# Fitting a nanobody to the strands and loops of a DUF3168 protein

A surface that mixes greasy side chains with exposed backbone poses an awkward chemical problem: a binder has to cover the hydrocarbon without leaving polar groups buried and unpaired. The site on this DUF3168 domain-containing protein from Desulfovibrionaceae was such a surface, with leucines and tryptophans spread over strands and loops.

Target sequence: MLTLASAVDFETALLRTLREDAGLSALVGNKVFPLAIPAGNYLPCVTFQRLGGRPANTLAGPSGLEEIDLLIDAWARDYHEAKAVAKAVRAAMPPSGPWFSAHLIEDQDLYEDGTNYFRVNMEFKVWFLETE

Starting nanobody: QVQLVESGGGLVQAGGSLRLSCAASGSISNLFAMGWYRQAPGKQRELVAAIFAGGGTEYADSVKGRFTISRDNAKNTVYLQMNSLKPGDTAVYYCNLILVGATSYSLYWGQGTQVTVSS

Predicted starting complex, target first:
Amino acid sequence: MLTLASAVDFETALLRTLREDAGLSALVGNKVFPLAIPAGNYLPCVTFQRLGGRPANTLAGPSGLEEIDLLIDAWARDYHEAKAVAKAVRAAMPPSGPWFSAHLIEDQDLYEDGTNYFRVNMEFKVWFLETE
Amino acid sequence: QVQLVESGGGLVQAGGSLRLSCAASGSISNLFAMGWYRQAPGKQRELVAAIFAGGGTEYADSVKGRFTISRDNAKNTVYLQMNSLKPGDTAVYYCNLILVGATSYSLYWGQGTQVTVSS
């Protein structure tokens, strides 16, 4: 029988962090989705996308530390609601969470003509320690 | 400038227990995690257990249920309680401290402490 890897990966840690945050869940419930908003009526919601990652290796071998570039979008039908969701996302993404450390690098307010959705795009630098 | 000092290693029979300690000194800011790694002869150093600044812990599958990482509430000291030791746990155990900023990181290592588990 092969040894199974650690159960906690970054996506699992991120989803737990966002969905369990009281401030954010009060606005979006559990509507946190990878990549895209599902078909149907899901606004307001949050989507996320891992853009890439780089291991922090040592001379003695892998450290397990990973530097991740992460996008998080706050979506709503109203501009002020999108901004409120974005503020709650930033509050939920603390620099010293239990699984990862996240730092807001850049954000941008957007309007999506095709859907008439308001969107706040947030780029985070994330440090995640893999225990495998 | 951070220094890490491990203690608690030694020789133990299979099934026995050891408790490792790691004291960190110096200027510590932006702490992400402290942890224990181990390296057996001819093998790569592997992460054994980590405790995060926020309090969460993670373990390698090979030690889950047998090892417990903990941190002194006064901070800057981490422990590894190793129970039900097996010969395969024989290695040099290294304490590690990880600091992270928005765009940079630092890794600090102790000098290591030998753990030898005899059958």
């Amino acid at each position: 029988m092969l040894t199974l890897a650690s159960a906690v990966d970054f996506e699992t840690a991120l989803l737990r962090t966002l969905r369990e945050d009281a401030g954010l869940s009060a606005l979006v419930g559990n509507k946190v989705f990878p990549l895209a908003i599902p078909a149907g009526n899901y606004l307001p919601c949050v989507t996320f996308q891992r853009l890439g990652g780089r291991p922090a290796n040592t001379l003695a071998g892998p450290s397990g530390l990973e530097e991740i570039d992460l996008l998080i979008d706050a979506w709503a039908r109203d501009y002020h609601e999108a901004k409120a969701v974005a503020k709650a996302v930033r509050a939920a993404m603390p620099p010293s969470g239990p699984w990862f450390s996240a730092h807001l690098i850049e954000d941008q307010d957007l309007y999506e003509d095709g859907t008439n959705y308001f969107r706040v795009n947030m780029e985070f630098k994330v440090w995640f320690l893999e225990t495998e | 400038q951070v220094q890490l000092v491990e203690s608690g290693g030694g020789l133990v029979q299979a099934g026995g227990s050891l408790r490792l300690s790691c004291a960190a000194s110096g200027s510590i800011s932006n702490l992400f995690a402290m942890g224990w790694y181990r390296q057996a002869p001819g093998k790569q150093r592997e992460l054994v257990a980590a405790i995060f600044a926020g309090g969460g812990t993670e373990y390698a599958d090979s030690v889950k249920g047998r090892f417990t990482i903990s941190r002194d509430n006064a901070k800057n000291t981490v422990y590894l309680q190793m129970n039900s030791l097996k010969p395969g746990d024989t290695a040099v155990y290294y304490c590690n401290l990880i600091l992270v900023g928005a765009t940079s990181y630092s890794l600090y290592w102790g000098q290591g402490t030998q753990v030898t588990v005899s059958s």

All structures and binding changes here were predicted by computation, and none was observed experimentally. Numbering runs sequentially along each chain, without an antibody scheme. Every mutation was made in the binder, and each candidate was compared with the baseline, the best design up to that point.

## E58R

Glu58, in CDR2, lay against the target's Trp99 and Thr131. The arginine mutant was classed as neutral for predicted affinity and was not kept. Arg58 preserved that packing and added hydrogen bonds to target Thr131 and the Leu129 backbone. Binder Ile98, however, lost touch with Leu129, which may have offset the gains.

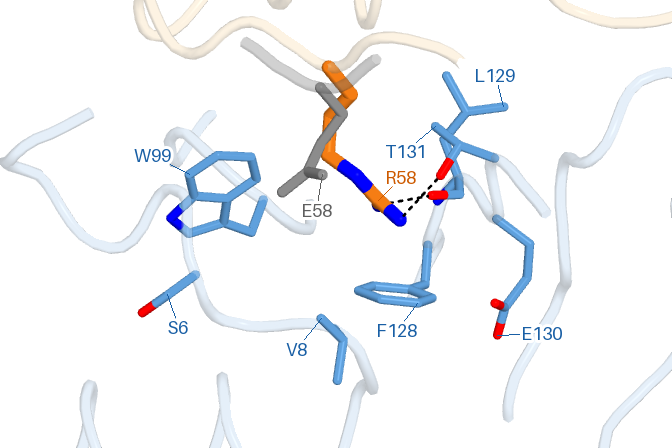
E58R near target Trp99, Leu129 and Thr131, with the old side chain gray, the new one orange and target residues blue. Each close-up shows one of several predicted models, with close polar atoms joined by dashes; the discussion ignores those that don't recur across predictions.

## F32Q, E58M, Y59T and S104I

Phe32, in CDR1, nestled among the target's Leu65, Phe100, Ser101, Trp127 and Leu129. Glu58 met target Trp99 and Thr131, while Tyr59 and Ser104 only grazed the surface. The predicted consequence for complex formation was a large loss, with no reliable pose. Putting polar glutamine into a greasy patch was a plausible cause, though not an isolated one.

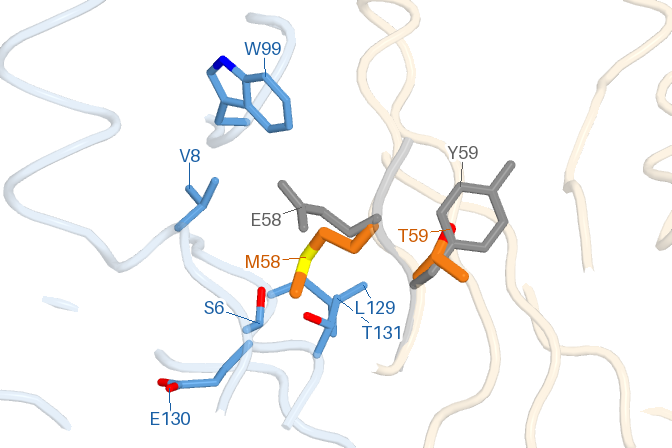
E58M and Y59T overlaid on the baseline pose, near target Trp99 and Thr131.

## T57V

Thr57, in CDR2, only brushed target Trp99. The valine version was predicted to engage the target as tightly as the baseline, which stayed in place. Val57 formed a backbone-to-backbone hydrogen bond with target Leu4, but binder Glu58 slipped off Trp99, apparently an even trade.

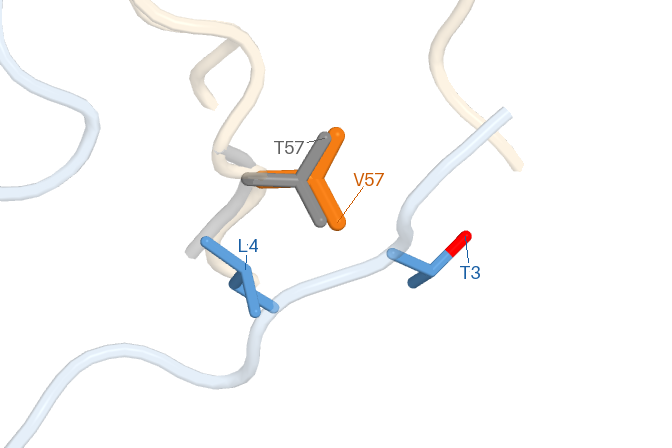
T57V beside target Thr3 and Leu4.

## F32Q, F52P, T57V and L107I

Phe32 filled the patch around target Leu65 and Trp127, and CDR2's Phe52 covered target Pro98, Trp99 and Leu129. Thr57 and Leu107 made only glancing contact. Computationally, this candidate bound far less favorably than the baseline and had no dependable pose. Removing both aromatic rings probably cost too much hydrophobic packing.

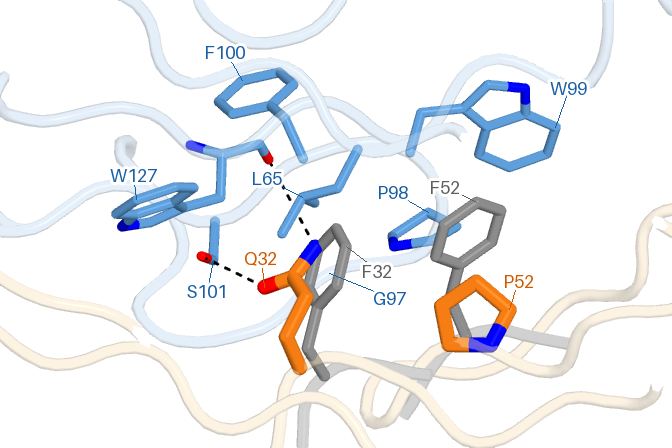
F32Q and F52P near target Leu65, Pro98, Trp99 and Trp127.

## Y105W

Tyr105, in CDR3, rested on the target's Ala56, Leu65 and Trp127. Predicted binding strength with tryptophan was far below the baseline's, and no convincing pose emerged. The larger indole may not have fitted the space that tyrosine occupied.

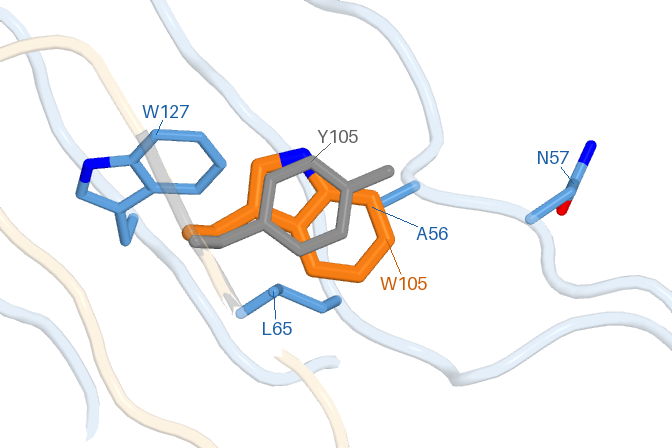
Y105W among target Ala56, Leu65 and Trp127.

## F52H

Phe52 leaned on target Pro98, Trp99 and Leu129. Swapping in histidine left the predicted grip unchanged, and the baseline stood. His52 held Pro98 and Trp99 but gave up Leu129, suggesting some tolerance for a smaller, more polar ring.

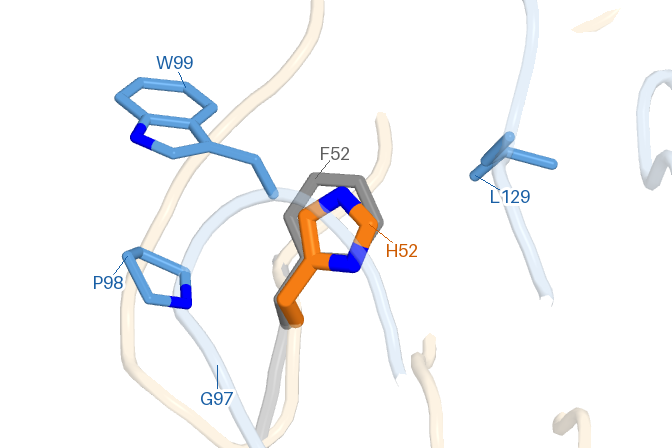
F52H beside target Pro98, Trp99 and Leu129.

## A50I, E58Y, I98Y and S104L

Ile98, in CDR3, contacted target Leu65 and Leu129, and Glu58 met target Trp99 and Thr131. Ala50 and Ser104 skimmed target Leu129 and Trp127, respectively. The prediction classed this mutant as strongly affinity-reducing, without a trustworthy pose. Every replacement added bulk, so crowding was a possible explanation.

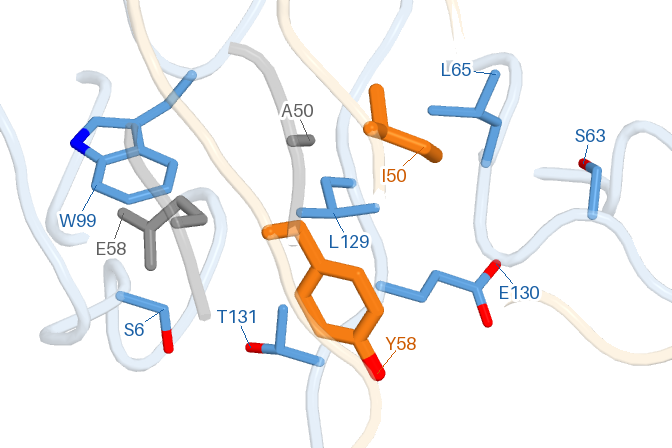
E58Y and A50I near target Leu65, Trp99, Leu129 and Thr131.

## A33Q, F52T, A53S and E58R

Ala33 and Ala53 lightly touched target Leu129 and Ser96, respectively, while Phe52 and Glu58 flanked target Trp99. The modelled result for complex formation was a loss. Thr52 hydrogen-bonded to the target's Pro98 backbone and Ser53 to Ser96, but binder Leu47 and Ile98 both came off Leu129. The polar gains seemingly did not repay the lost packing.

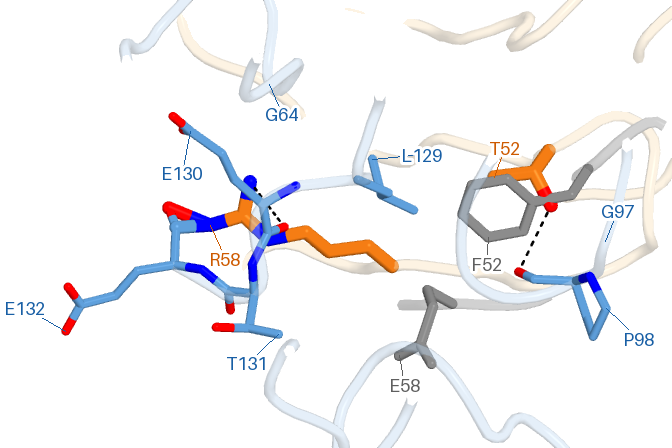
E58R and F52T near target Pro98, Leu129 and Thr131.

## Y105N

The ring of Tyr105 sat against target Ala56, Leu65 and Trp127. With asparagine there, the binder was expected to engage less tightly than the baseline, and its pose was uncertain. A short amide probably could not cover that greasy surface. Together with the tryptophan result, this suggested a need for a ring of about tyrosine's size.

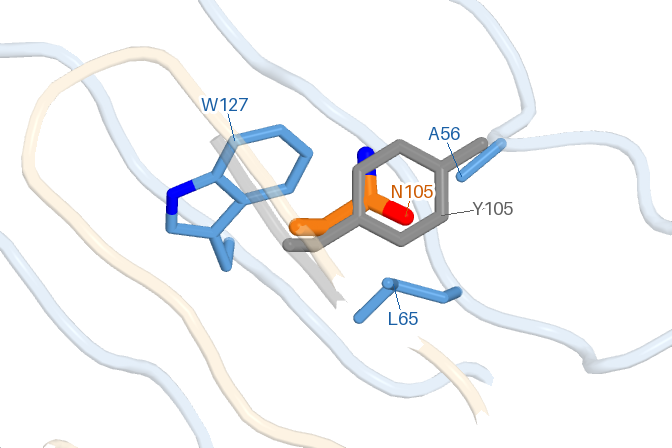
Y105N among target Ala56, Leu65 and Trp127.

## F52Y

Phe52 spanned target Pro98, Trp99 and Leu129. Computationally, the tyrosine version bound comparably to the baseline and did not replace it. Tyr52 kept the same partners, and its hydroxyl appeared to add nothing useful.

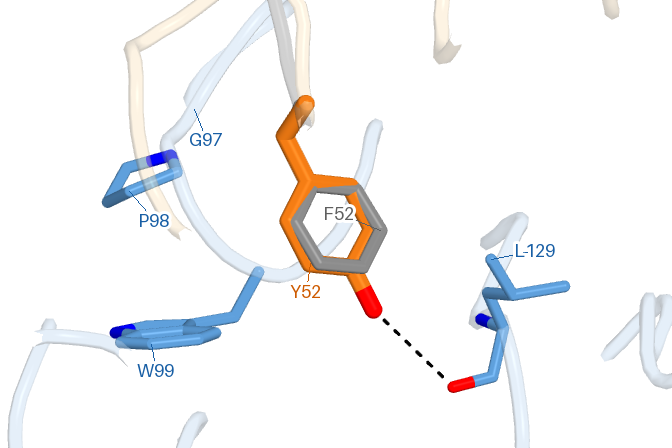
F52Y beside target Pro98, Trp99 and Leu129.

## F32L, G56D, S104F and L107F

Phe32 packed broadly around target Leu65 and Trp127, Gly56 grazed target Pro98, and Ser104 and Leu107 were peripheral. Predicted binding strength fell far below the baseline's, with no settled pose. Leucine may have underfilled the space left by Phe32, but the accompanying mutations could also have been responsible.

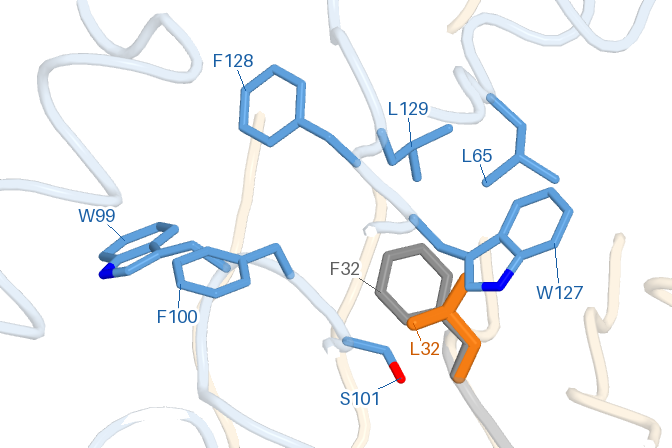
F32L overlaid on the baseline pose, near target Leu65, Phe100, Trp127 and Leu129.

## F32L, F52L, G54D and G101H

Phe32 and Phe52 shared target Leu129. Gly54 skimmed target Ser96 and Gly97, and Gly101 made a backbone hydrogen bond to target Trp127. Grafting these mutations onto the baseline greatly loosened its predicted grip and left no credible pose. Every candidate lacking Phe32 had fared badly, although none changed it alone.

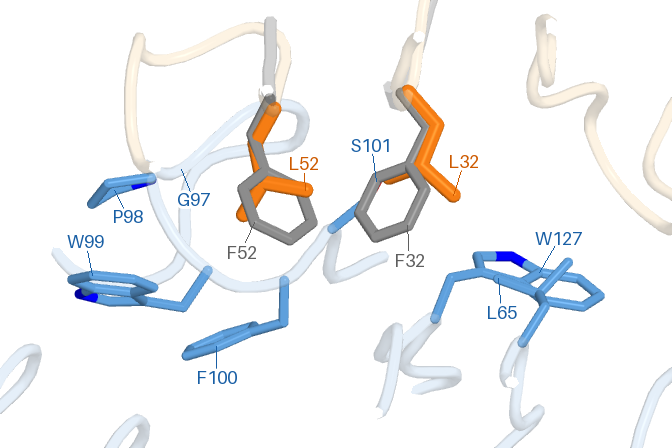
F32L and F52L overlaid on the baseline pose, near target Leu65, Pro98, Trp99 and Trp127.

## F52L, G54D, G56S and L107F

Phe52 packed against the target's Pro98 loop, which Gly54 and Gly56 just reached. Leu107 brushed target Ala56, Thr58 and Ser63. This mutant was classed as reducing predicted affinity, and its pose was unreliable. Replacing the glycines may have constrained the CDR2 turn, though no single cause could be separated out.

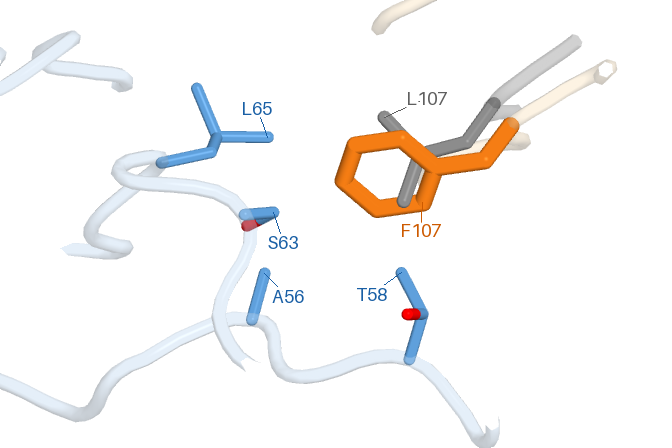
L107F near target Ala56, Thr58, Ser63 and Leu65.

## G56W, I98D, A102Q and S104Y

Ile98 lay on target Leu65 and Leu129, and Ala102 on target His103. Gly56 and Ser104 had only marginal contacts. For complex formation, the prediction was a large loss, with no well-defined pose. Placing charged aspartate against leucines was one likely contributor.

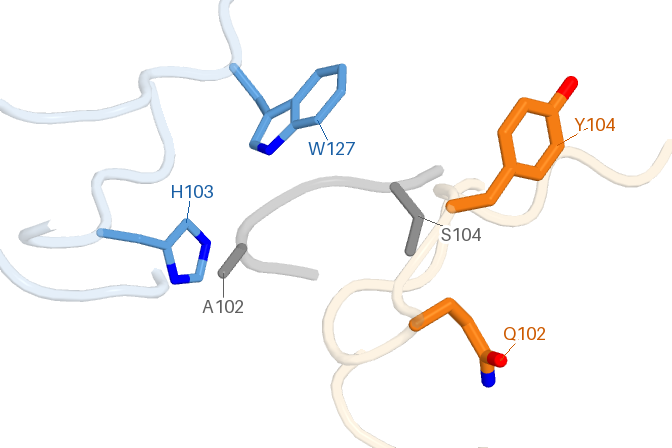
A102Q and S104Y overlaid on the baseline pose, beside target His103 and Trp127.

## G54R, E58D, I98L and S104P

Glu58 reached target Trp99 and Thr131, Ile98 met target Leu65 and Leu129, and Gly54 and Ser104 sat at the fringe. The candidate was predicted to engage far less tightly than the baseline, without a reliable pose. Proline may have distorted CDR3, but there were no contacts to settle the cause.

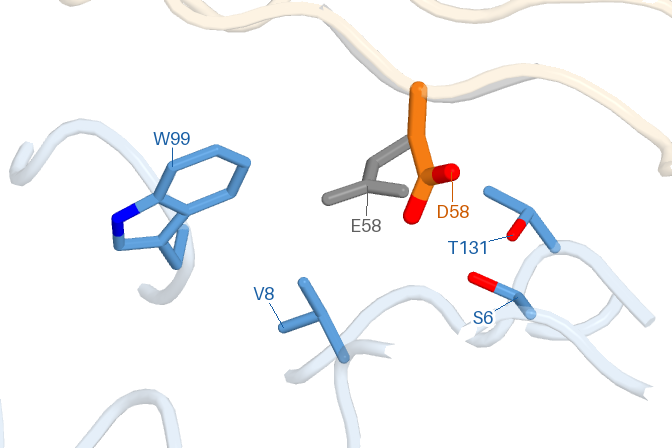
E58D overlaid on the baseline pose, near target Val8, Trp99 and Thr131.

## E58R, Y59W, G101T and L107I

Glu58 packed against target Trp99 and Thr131, and Gly101's backbone bonded to target Trp127. Tyr59 grazed target Thr131, and Leu107 brushed target Ala56, Thr58 and Ser63. Computationally, this candidate bound more favorably than the baseline, and all four mutations were carried forward.

Arg58 again hydrogen-bonded to target Thr131 and the Leu129 backbone. Thr101 kept the bond to Trp127, Ile107 settled onto target Thr58, and Trp59 made no consistent contact. Because E58R alone had been neutral, the gain presumably needed at least one of its companions.

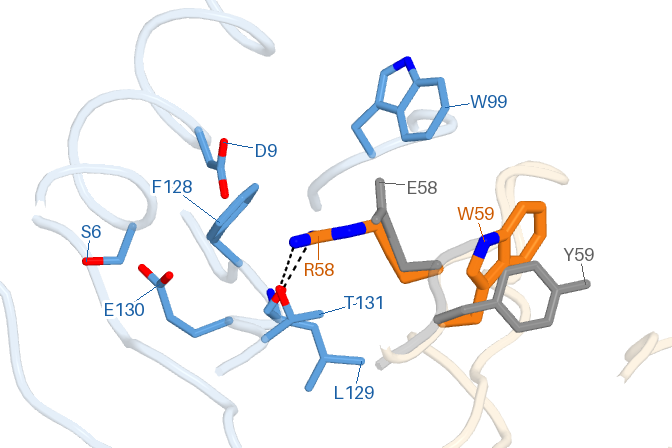
E58R and Y59W near target Trp99, Leu129 and Thr131.

## F52I

In the new baseline, Phe52 packed only against target Leu129. Predicted binding strength was higher with isoleucine, and this candidate became the baseline. Ile52 reached both Pro98 and Leu129, while binder Arg58 moved from target Trp99 to Leu4. The compact, branched side chain probably suited the gap in this background. Leucine, tried earlier only among other mutations, offered no clean comparison.

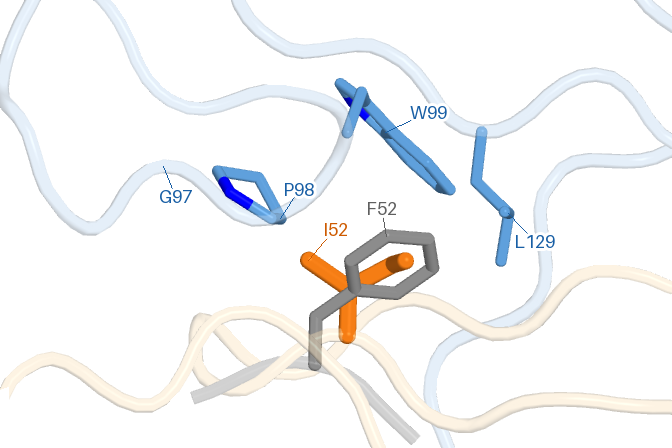
F52I beside target Pro98, Trp99 and Leu129.

## G55V

Gly55, in CDR2, lay just within reach of target Leu2 and Pro98. Introducing valine greatly loosened the predicted grip, so it was dropped. Val55 packed onto Pro98, but binder Gly56 lost its backbone hydrogen bond to that residue and Arg58 left target Leu4. Despite new contacts from binder Thr57 and Trp59, the turn seemed to need glycine's flexibility.

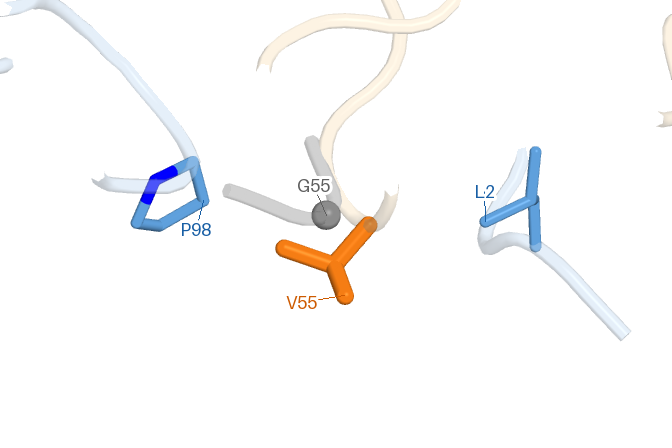
G55V beside target Leu2 and Pro98.

## What this target wants from a binder

The best design carried F52I, E58R, Y59W, G101T and L107I. Its predicted binding was far better than the starting nanobody's, although the modelled interface was only moderately confident.

Final nanobody: QVQLVESGGGLVQAGGSLRLSCAASGSISNLFAMGWYRQAPGKQRELVAAIIAGGGTRWADSVKGRFTISRDNAKNTVYLQMNSLKPGDTAVYYCNLILVTATSYSIYWGQGTQVTVSS

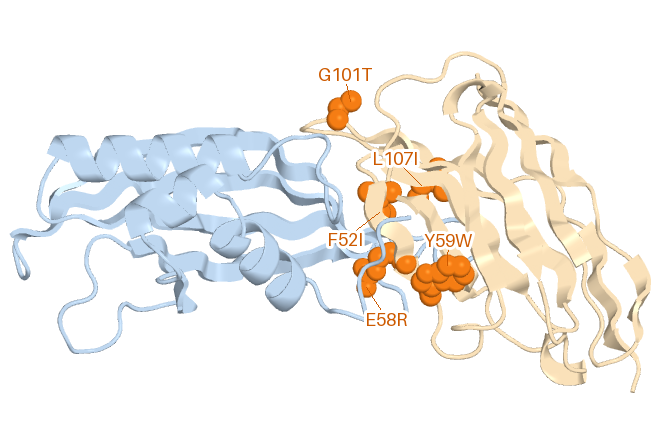
The final complex, with the target pale blue, the binder pale orange and side chains that differ from the start shown as orange spheres.

The predictions favored well-fitted hydrophobic cover over target Leu65, Trp127 and Leu129. The binder supplied it through aromatic Phe32 and Tyr105, supported by aliphatic Leu47, Ile98 and Val100. Branched Ile52 suited the space by target Pro98, and Ile107 lay against target Thr58 and Leu65.

Around that core, the favored design hydrogen-bonded to the target's backbone: binder Tyr37 to Ser63, Gly56 to Pro98, Thr57 to Leu2, and the long Arg58 to Val8 and Leu129. Binder Thr101 also used its own backbone to bond with target Trp127.

In the binder, the predictions argued most directly against tryptophan or asparagine at position 105 and valine at 55. Evidence from combined mutations also discouraged replacing Phe32, Ile98, Ser104 or the other CDR2 glycines, and trading hydrophobic packing for extra hydrogen bonds.